User: How can a binder grip a site that is mostly charged side chains and backbone, with few hydrophobic groups to bury? The target is a DUF3892 domain-containing protein from Bacillales.

Target sequence: MAEQVVAVRKNGDGDIIELKLSSGQVVDYKQAQQMADNGEIEHVNTFQGRDGDKHLRSDADGDPTNNLDNLPTF

Starting 84-residue minibinder: SEEEIVREVAEDLQDVLKQLKKFAETSPNPAYAIAYNELKKVLSGKPTVASLKRVYHLLIRVLPKDGHNLQVKLIFKYAGMNVN

Predicted starting complex, target first:
Amino acid sequence: MAEQVVAVRKNGDGDIIELKLSSGQVVDYKQAQQMADNGEIEHVNTFQGRDGDKHLRSDADGDPTNNLDNLPTF
Amino acid sequence: SEEEIVREVAEDLQDVLKQLKKFAETSPNPAYAIAYNELKKVLSGKPTVASLKRVYHLLIRVLPKDGHNLQVKLIFKYAGMNVN
Repeated sequence: MAEQVVAVRKNGDGDIIELKLSSGQVVDYKQAQQMADNGEIEHVNTFQGRDGDKHLRSDADGDPTNNLDNLPTF
Repeated sequence: SEEEIVREVAEDLQDVLKQLKKFAETSPNPAYAIAYNELKKVLSGKPTVASLKRVYHLLIRVLPKDGHNLQVKLIFKYAGMNVN
């Protein structure tokens, strides 16, 4: 059961802190990373940052409309 | 040392190069192919502080402003290379 991200919530620094999924479910950034690793969210992947944390990034799939930086906020 | 910093940054940018290749292959935007070729040229030669700073600004301008952009910022920050 694969979902897509339809909106993001950002903190005052512009960091994504929550993601709204196509089911209507809202998950925090860490939950979204786990779901992406399990193949449960399409069009995104994770990487291990030099800061020691895992981060979410858009897949390079040729469709900019599903890139995280192009999604509406909520 | 500067040599160790340059090596560390160059090594870490290999994943960024891989992502740029995918963007260049899937998007009609020529900026991705241009950035890919420039990064590839720098990494395949002998990277310097100057060439890596130039590449930093190119990457920040071209890559999506999500985890891709963040990855580059973290690479340079945690290696201790001044990008300005």

Reply: Polar groups need partners to replace the water they give up. The binder offers these from helix 1, helix 4 and the loop before helix 4. Every structure and outcome here is computed by a model judging predicted complexes, and none is measured. Each step makes replacements in the working design, the best binder so far.

User: What happens with aspartate 12 to glutamine, aspartate 15 to tryptophan and threonine 26 to phenylalanine, all in helix 1?

Reply: The variant comes out far behind in the prediction. The aspartates originally form salt bridges with target Arg50 and Arg57, and Thr26 hydrogen-bonds to the backbone of target Ala60 and Gly62. Removing those charges and that hydroxyl plausibly hurts, but the variant cannot be placed reliably, so its contacts are unknown.

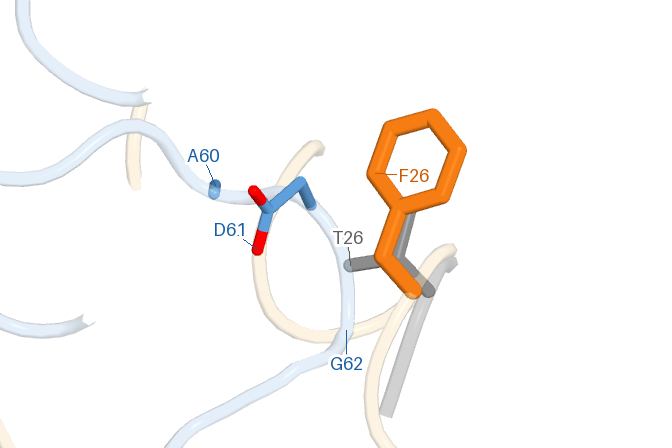
Threonine 26 to phenylalanine, overlaid on the earlier pose, with the old side chain gray, the new orange, and target Ala60, Asp61 and Gly62 blue. Each close-up shows one of several predicted models, with close polar atoms joined by dashes; a bond that most other predictions lack is treated as absent in the text.

User: And threonine 26 to proline, lysine 65 to arginine in the loop, and tyrosine 78 to tryptophan in helix 4?

Reply: Predicted binding is far worse, with no dependable pose. In the working design, Lys65 bonds through its backbone to target Asp69, and Tyr78 rests against target Arg50 and Asp51. Proline lacks threonine's hydroxyl and may also distort helix 1.

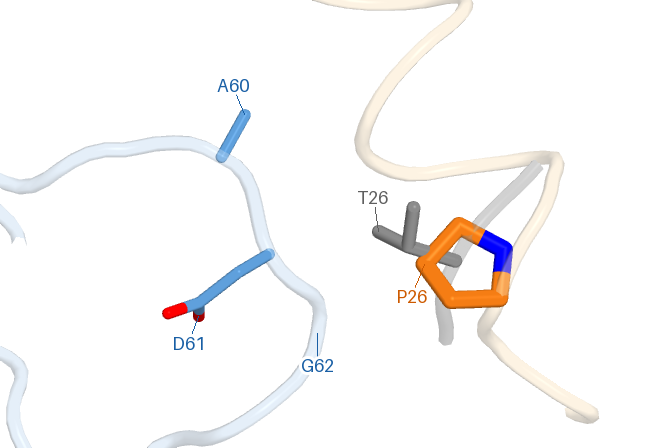
Threonine 26 to proline, beside target Ala60, Asp61 and Gly62.

User: What about phenylalanine 23 to threonine, lysine 65 to glutamine and leucine 74 to isoleucine?

Reply: These fall far behind in the prediction. Binder Phe23 normally meets target Ala60, and binder Leu74 meets target Asp51. Threonine and isoleucine branch near the backbone and may suit these helices poorly, though the new interface is too uncertain to tell.

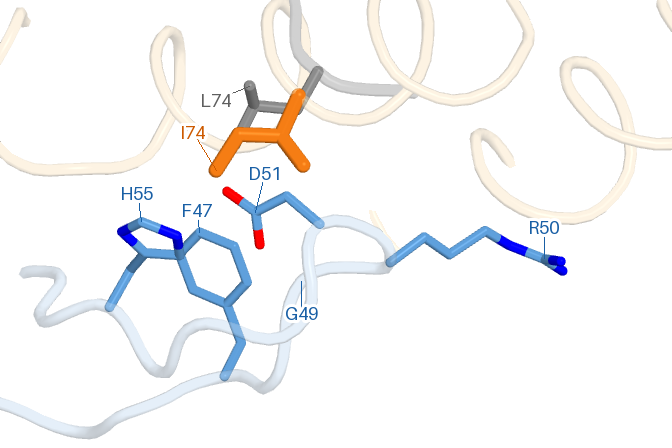
Leucine 74 to isoleucine, near target Phe47, Asp51 and His55.

User: How about phenylalanine 23 to asparagine, aspartate 66 to glutamate and leucine 74 to phenylalanine?

Reply: This variant is predicted to bind far worse, and its position is unresolved. Asp66, in the binder's loop, lies against target Arg57 and hydrogen-bonds to both backbone and side chain of target Ser58. Glutamate keeps the charge, but its extra carbon could spoil that geometry.

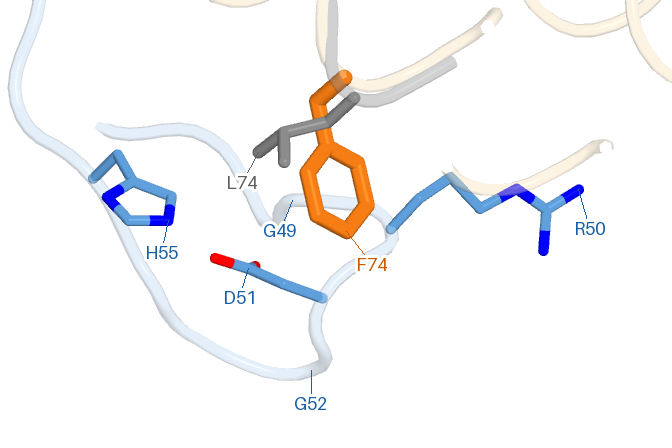
Leucine 74 to phenylalanine, overlaid on the earlier pose near target Arg50, Asp51 and His55.

User: Within helix 4, what of histidine 68 to asparagine, leucine 70 to isoleucine and glutamine 71 to tyrosine?

Reply: The prediction puts them far behind, without a trustworthy complex. Beforehand, His68 bonds to target Ser58's backbone, Leu70 touches target His55, and Gln71 lies on target Phe47 while bonding to target Arg57. Tyrosine may be too bulky for that double role.

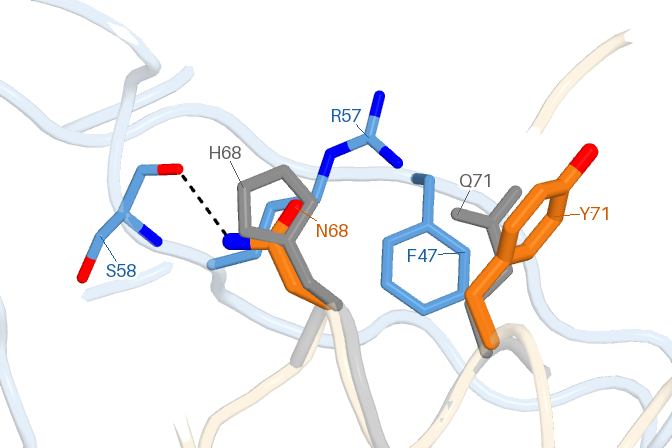
Histidine 68 to asparagine and glutamine 71 to tyrosine, with target Phe47, Arg57 and Ser58.

User: And glutamate 8 to aspartate, glutamine 19 to glutamate and histidine 68 to aspartate?

Reply: This step comes out behind in the prediction. Binder Glu19 and Asp68 both gain salt bridges to target Arg57, while Asp8 makes no lasting contact. However, binder Asp15 loses its own bridge, and binder Asp66 and Gly67 lose bonds to the backbone of target Ser58 and Leu56. Crowding acids around one arginine seems to displace useful interactions.

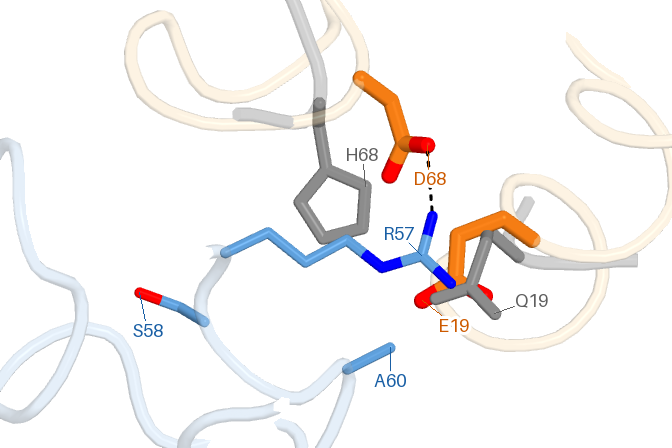
Glutamine 19 to glutamate and histidine 68 to aspartate, with target Arg57, Ser58 and Ala60.

User: What about glutamate 8 to arginine, phenylalanine 23 to tryptophan and leucine 70 to alanine?

Reply: This is predicted to bind better and becomes the working design. Where phenylalanine meets only target Ala60, tryptophan's larger ring also covers target Ser58, Asp59 and Asn67. Binder Arg8 and Ala70 have no steady partner, Leu74 picks up target His55, and Thr26 loses its bonds to the target backbone. The broader packing probably outweighs the losses, although tryptophan is not tested alone.

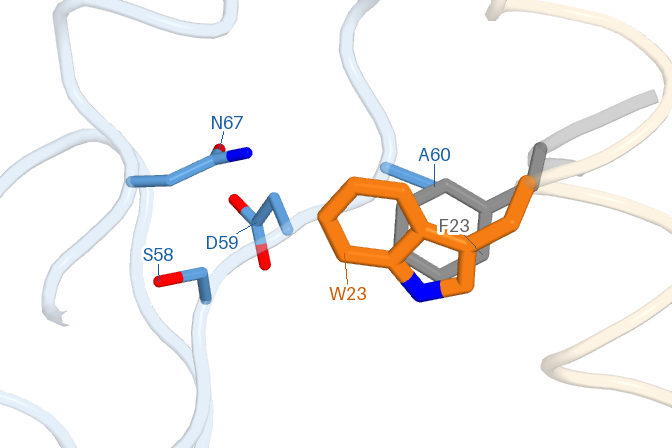
Phenylalanine 23 to tryptophan, with target Ser58, Asp59, Ala60 and Asn67.

User: What follows from isoleucine 5 to lysine, tryptophan 23 to phenylalanine and histidine 68 to asparagine?

Reply: The design drops far behind in the prediction. The smaller ring gives up target Ser58 and Asn67, whereas Asn68 keeps histidine's contacts and position 5 stays off the interface. Lost packing is the likeliest cause, even though binder Thr26 regains its bond to target Ala60.

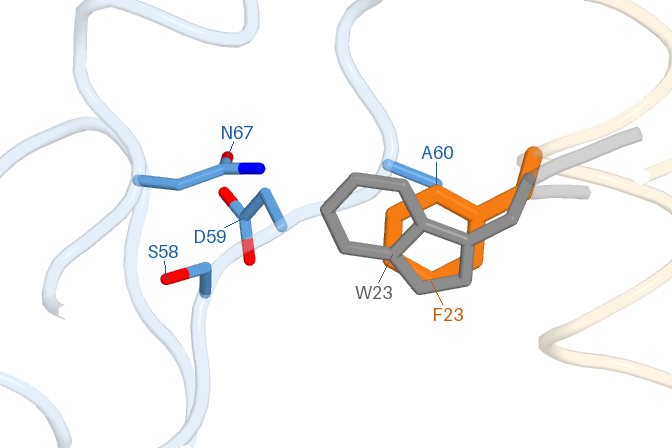
Tryptophan 23 to phenylalanine, with target Ser58, Asp59, Ala60 and Asn67.

User: And aspartate 15 to serine, aspartate 66 to glutamate and tyrosine 78 to alanine?

Reply: Far worse binding is predicted, with no clear placement. Serine cannot supply the salt bridge to target Arg57, alanine lacks the ring covering target Arg50 and Asp51, and glutamate may misalign the bonds to target Ser58. Any could contribute.

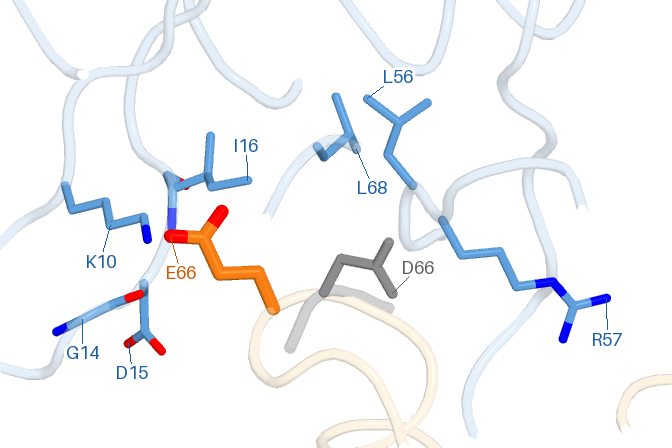
Aspartate 66 to glutamate, overlaid on the earlier pose near target Leu56, Arg57 and Leu68.

User: In the loops, how do lysine 46 to proline, lysine 65 to glycine and aspartate 66 to asparagine fare?

Reply: They land far behind in the prediction, which gives no reliable structure. Binder Lys46 has no stable target contact to lose. Glycine might loosen the backbone that bonds to target Asp69, while asparagine removes a negative charge beside target Arg57.

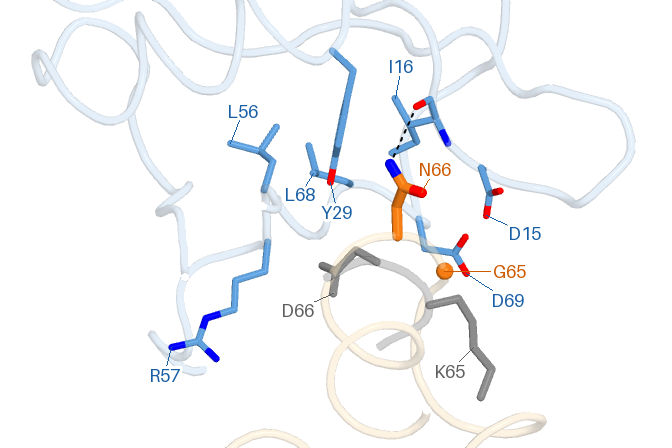
Aspartate 66 to asparagine and lysine 65 to glycine, near target Arg57, Leu68 and Asp69.

User: What about aspartate 12 to asparagine, aspartate 15 to leucine and proline 64 to lysine?

Reply: That combination is predicted to bind far worse. Binder Pro64 only grazes target Asp69, though it may stiffen the loop. The new contacts are uncertain, but as in the first step, the acids paired with target Arg50 and Arg57 are gone.

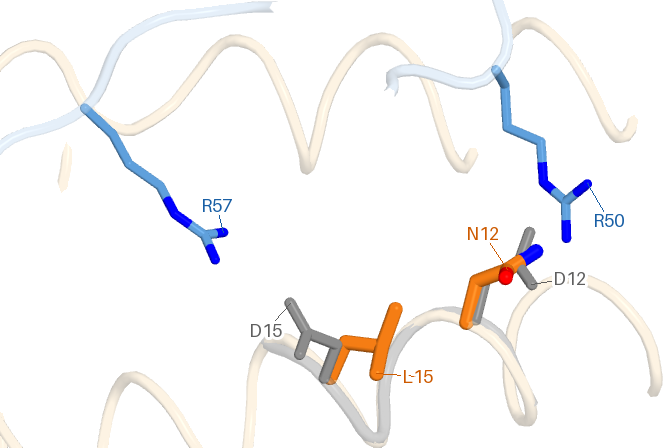
Aspartate 15 to leucine and aspartate 12 to asparagine, overlaid on the earlier pose with target Arg50 and Arg57.

User: And aspartate 15 to tyrosine, threonine 26 to serine and aspartate 66 to asparagine?

Reply: The variant trails far behind in the prediction and has no settled pose. Serine trims the side chain touching target Ala60. The other replacements neutralize two acids beside target Arg57, perhaps leaving its charge poorly balanced.

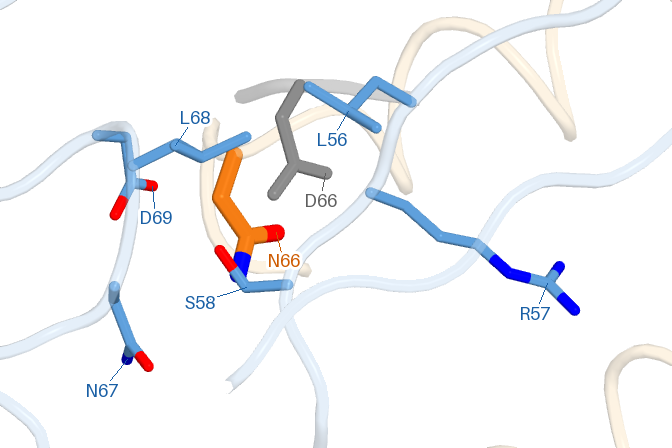
Aspartate 66 to asparagine, overlaid on the earlier pose near target Arg57, Ser58 and Leu68.

User: How about tryptophan 23 to tyrosine, histidine 68 to serine and glutamine 71 to tyrosine?

Reply: Predicted binding is much worse. Tyr23 may cover less of the target loop around Ala60, Ser68 may fall short of target Ser58, and Tyr71 may crowd target Phe47. No dependable structure separates these possibilities.

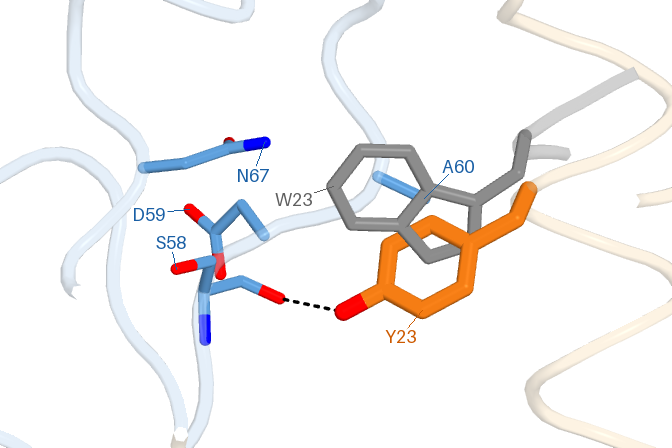
Tryptophan 23 to tyrosine, with target Ser58, Asp59, Ala60 and Asn67.

User: What of lysine 65 to glutamine, glutamine 71 to glutamate and tyrosine 78 to phenylalanine?

Reply: They come out far behind in the prediction, with the interface unresolved. The binder loses a positive charge near target Asp69 and a hydroxyl from the ring on target Arg50. It also gains another acid near target Arg57, which could upset the existing pairing.

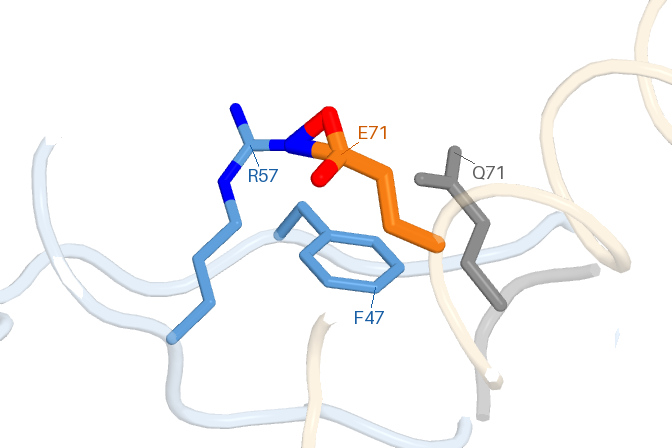
Glutamine 71 to glutamate, with target Phe47 and Arg57.

User: And glutamine 19 to glutamate, histidine 68 to aspartate and leucine 74 to phenylalanine?

Reply: This variant is predicted to bind far worse and cannot be positioned with confidence. The acids may compete for target Arg57, as the sixth step suggests, and a rigid ring may not fit where leucine meets target Asp51 and His55.

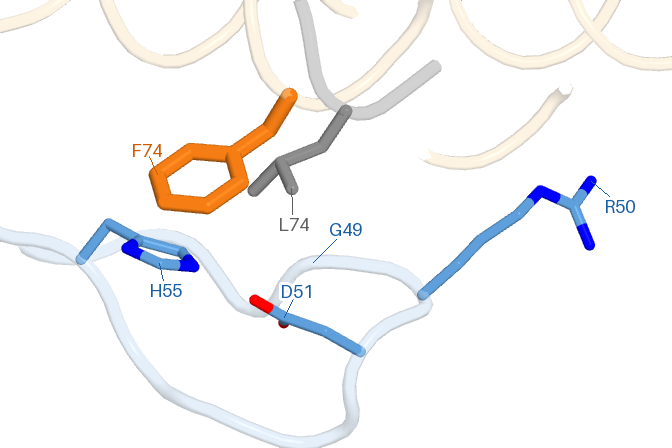
Leucine 74 to phenylalanine, near target Arg50, Asp51 and His55.

User: What happens with lysine 22 to proline, leucine 74 to glutamine and tyrosine 78 to leucine?

Reply: The prediction leaves them far behind, with no credible arrangement. Binder Lys22 only brushes target Ala60, but proline could kink helix 1 right beside Trp23. The other replacements may weaken helix 4's packing around target Asp51.

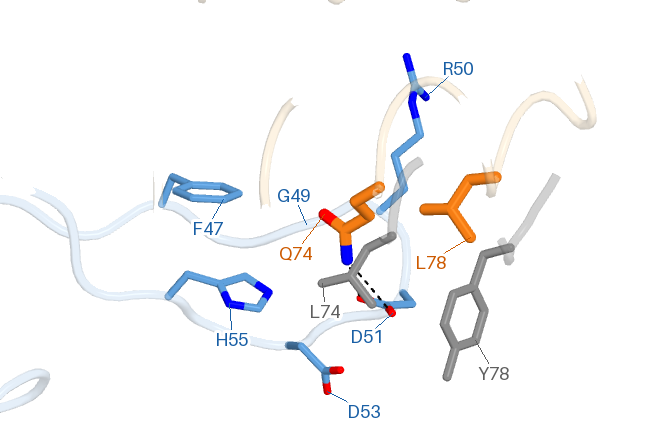
Leucine 74 to glutamine and tyrosine 78 to leucine, near target Arg50, Asp51 and His55.

User: And arginine 7 to lysine, histidine 68 to asparagine and alanine 70 to leucine?

Reply: These come out far ahead in the prediction and join the working design. Leu70 restores packing on target His55 that alanine lacks, while binder Leu74 releases that residue. Asn68, like histidine, lies against target Arg57 and bonds to target Ser58's backbone, and position 7 has no steady contact. Leucine is the most visible explanation, but it is not isolated. Asn68 also appears in two losing variants, so its share is unclear.

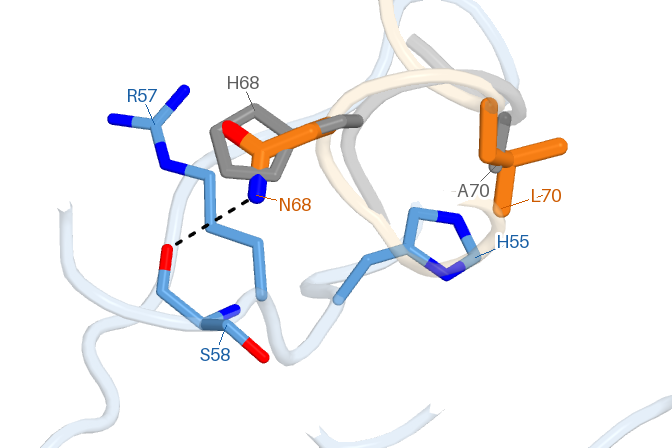
Histidine 68 to asparagine and alanine 70 to leucine, with target His55, Arg57 and Ser58.

User: What about aspartate 12 to glutamine, asparagine 68 to histidine and leucine 74 to glutamate?

Reply: Binding is predicted to be far worse, and the pose is uncertain. Glutamine cannot keep the salt bridge to target Arg50, and Glu74 may repel target Asp51. Histidine makes the same contacts as asparagine in earlier designs, so contacts cannot explain any part it plays.

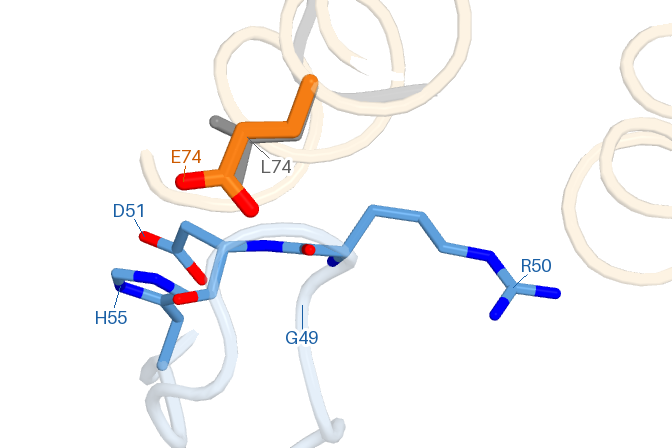
Leucine 74 to glutamate, overlaid on the earlier pose near target Arg50, Asp51 and His55.

User: Which design is best overall?

Reply: The one from step seventeen, predicted to bind far better than the start through a confidently modelled interface. It carries arginine 7 to lysine, glutamate 8 to arginine, phenylalanine 23 to tryptophan and histidine 68 to asparagine.

Its sequence: SEEEIVKRVAEDLQDVLKQLKKWAETSPNPAYAIAYNELKKVLSGKPTVASLKRVYHLLIRVLPKDGNNLQVKLIFKYAGMNVN

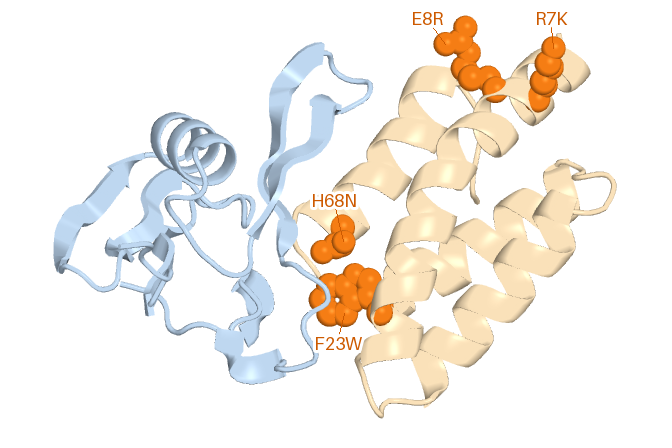
The final complex, with the target pale blue, the binder pale orange and side chains that differ from the start as orange spheres.

User: So what does this target want from a binder?

Reply: On helix 1, the predictions favor Asp12 and Asp15 paired with target Arg50 and Arg57, a neutral Gln19, a broad tryptophan ring at 23, and Thr26 against target Ala60. Around the binder's loop, they favor backbone bonds from Lys65 and Gly67 to target Asp69 and Leu56, with short, polar Asp66 and Asn68 holding target Ser58. Along helix 4, they favor Leu70 on target His55, Gln71 on target Phe47 and Arg57, and Leu74 and Tyr78 over target Asp51.

Because replacements come in groups, each preference is an inference. The predictions argue against removing the established acids, adding more around target Arg57, lengthening binder Asp66, shrinking Trp23, putting aromatic rings at 71 or 74, or placing proline in helix 1.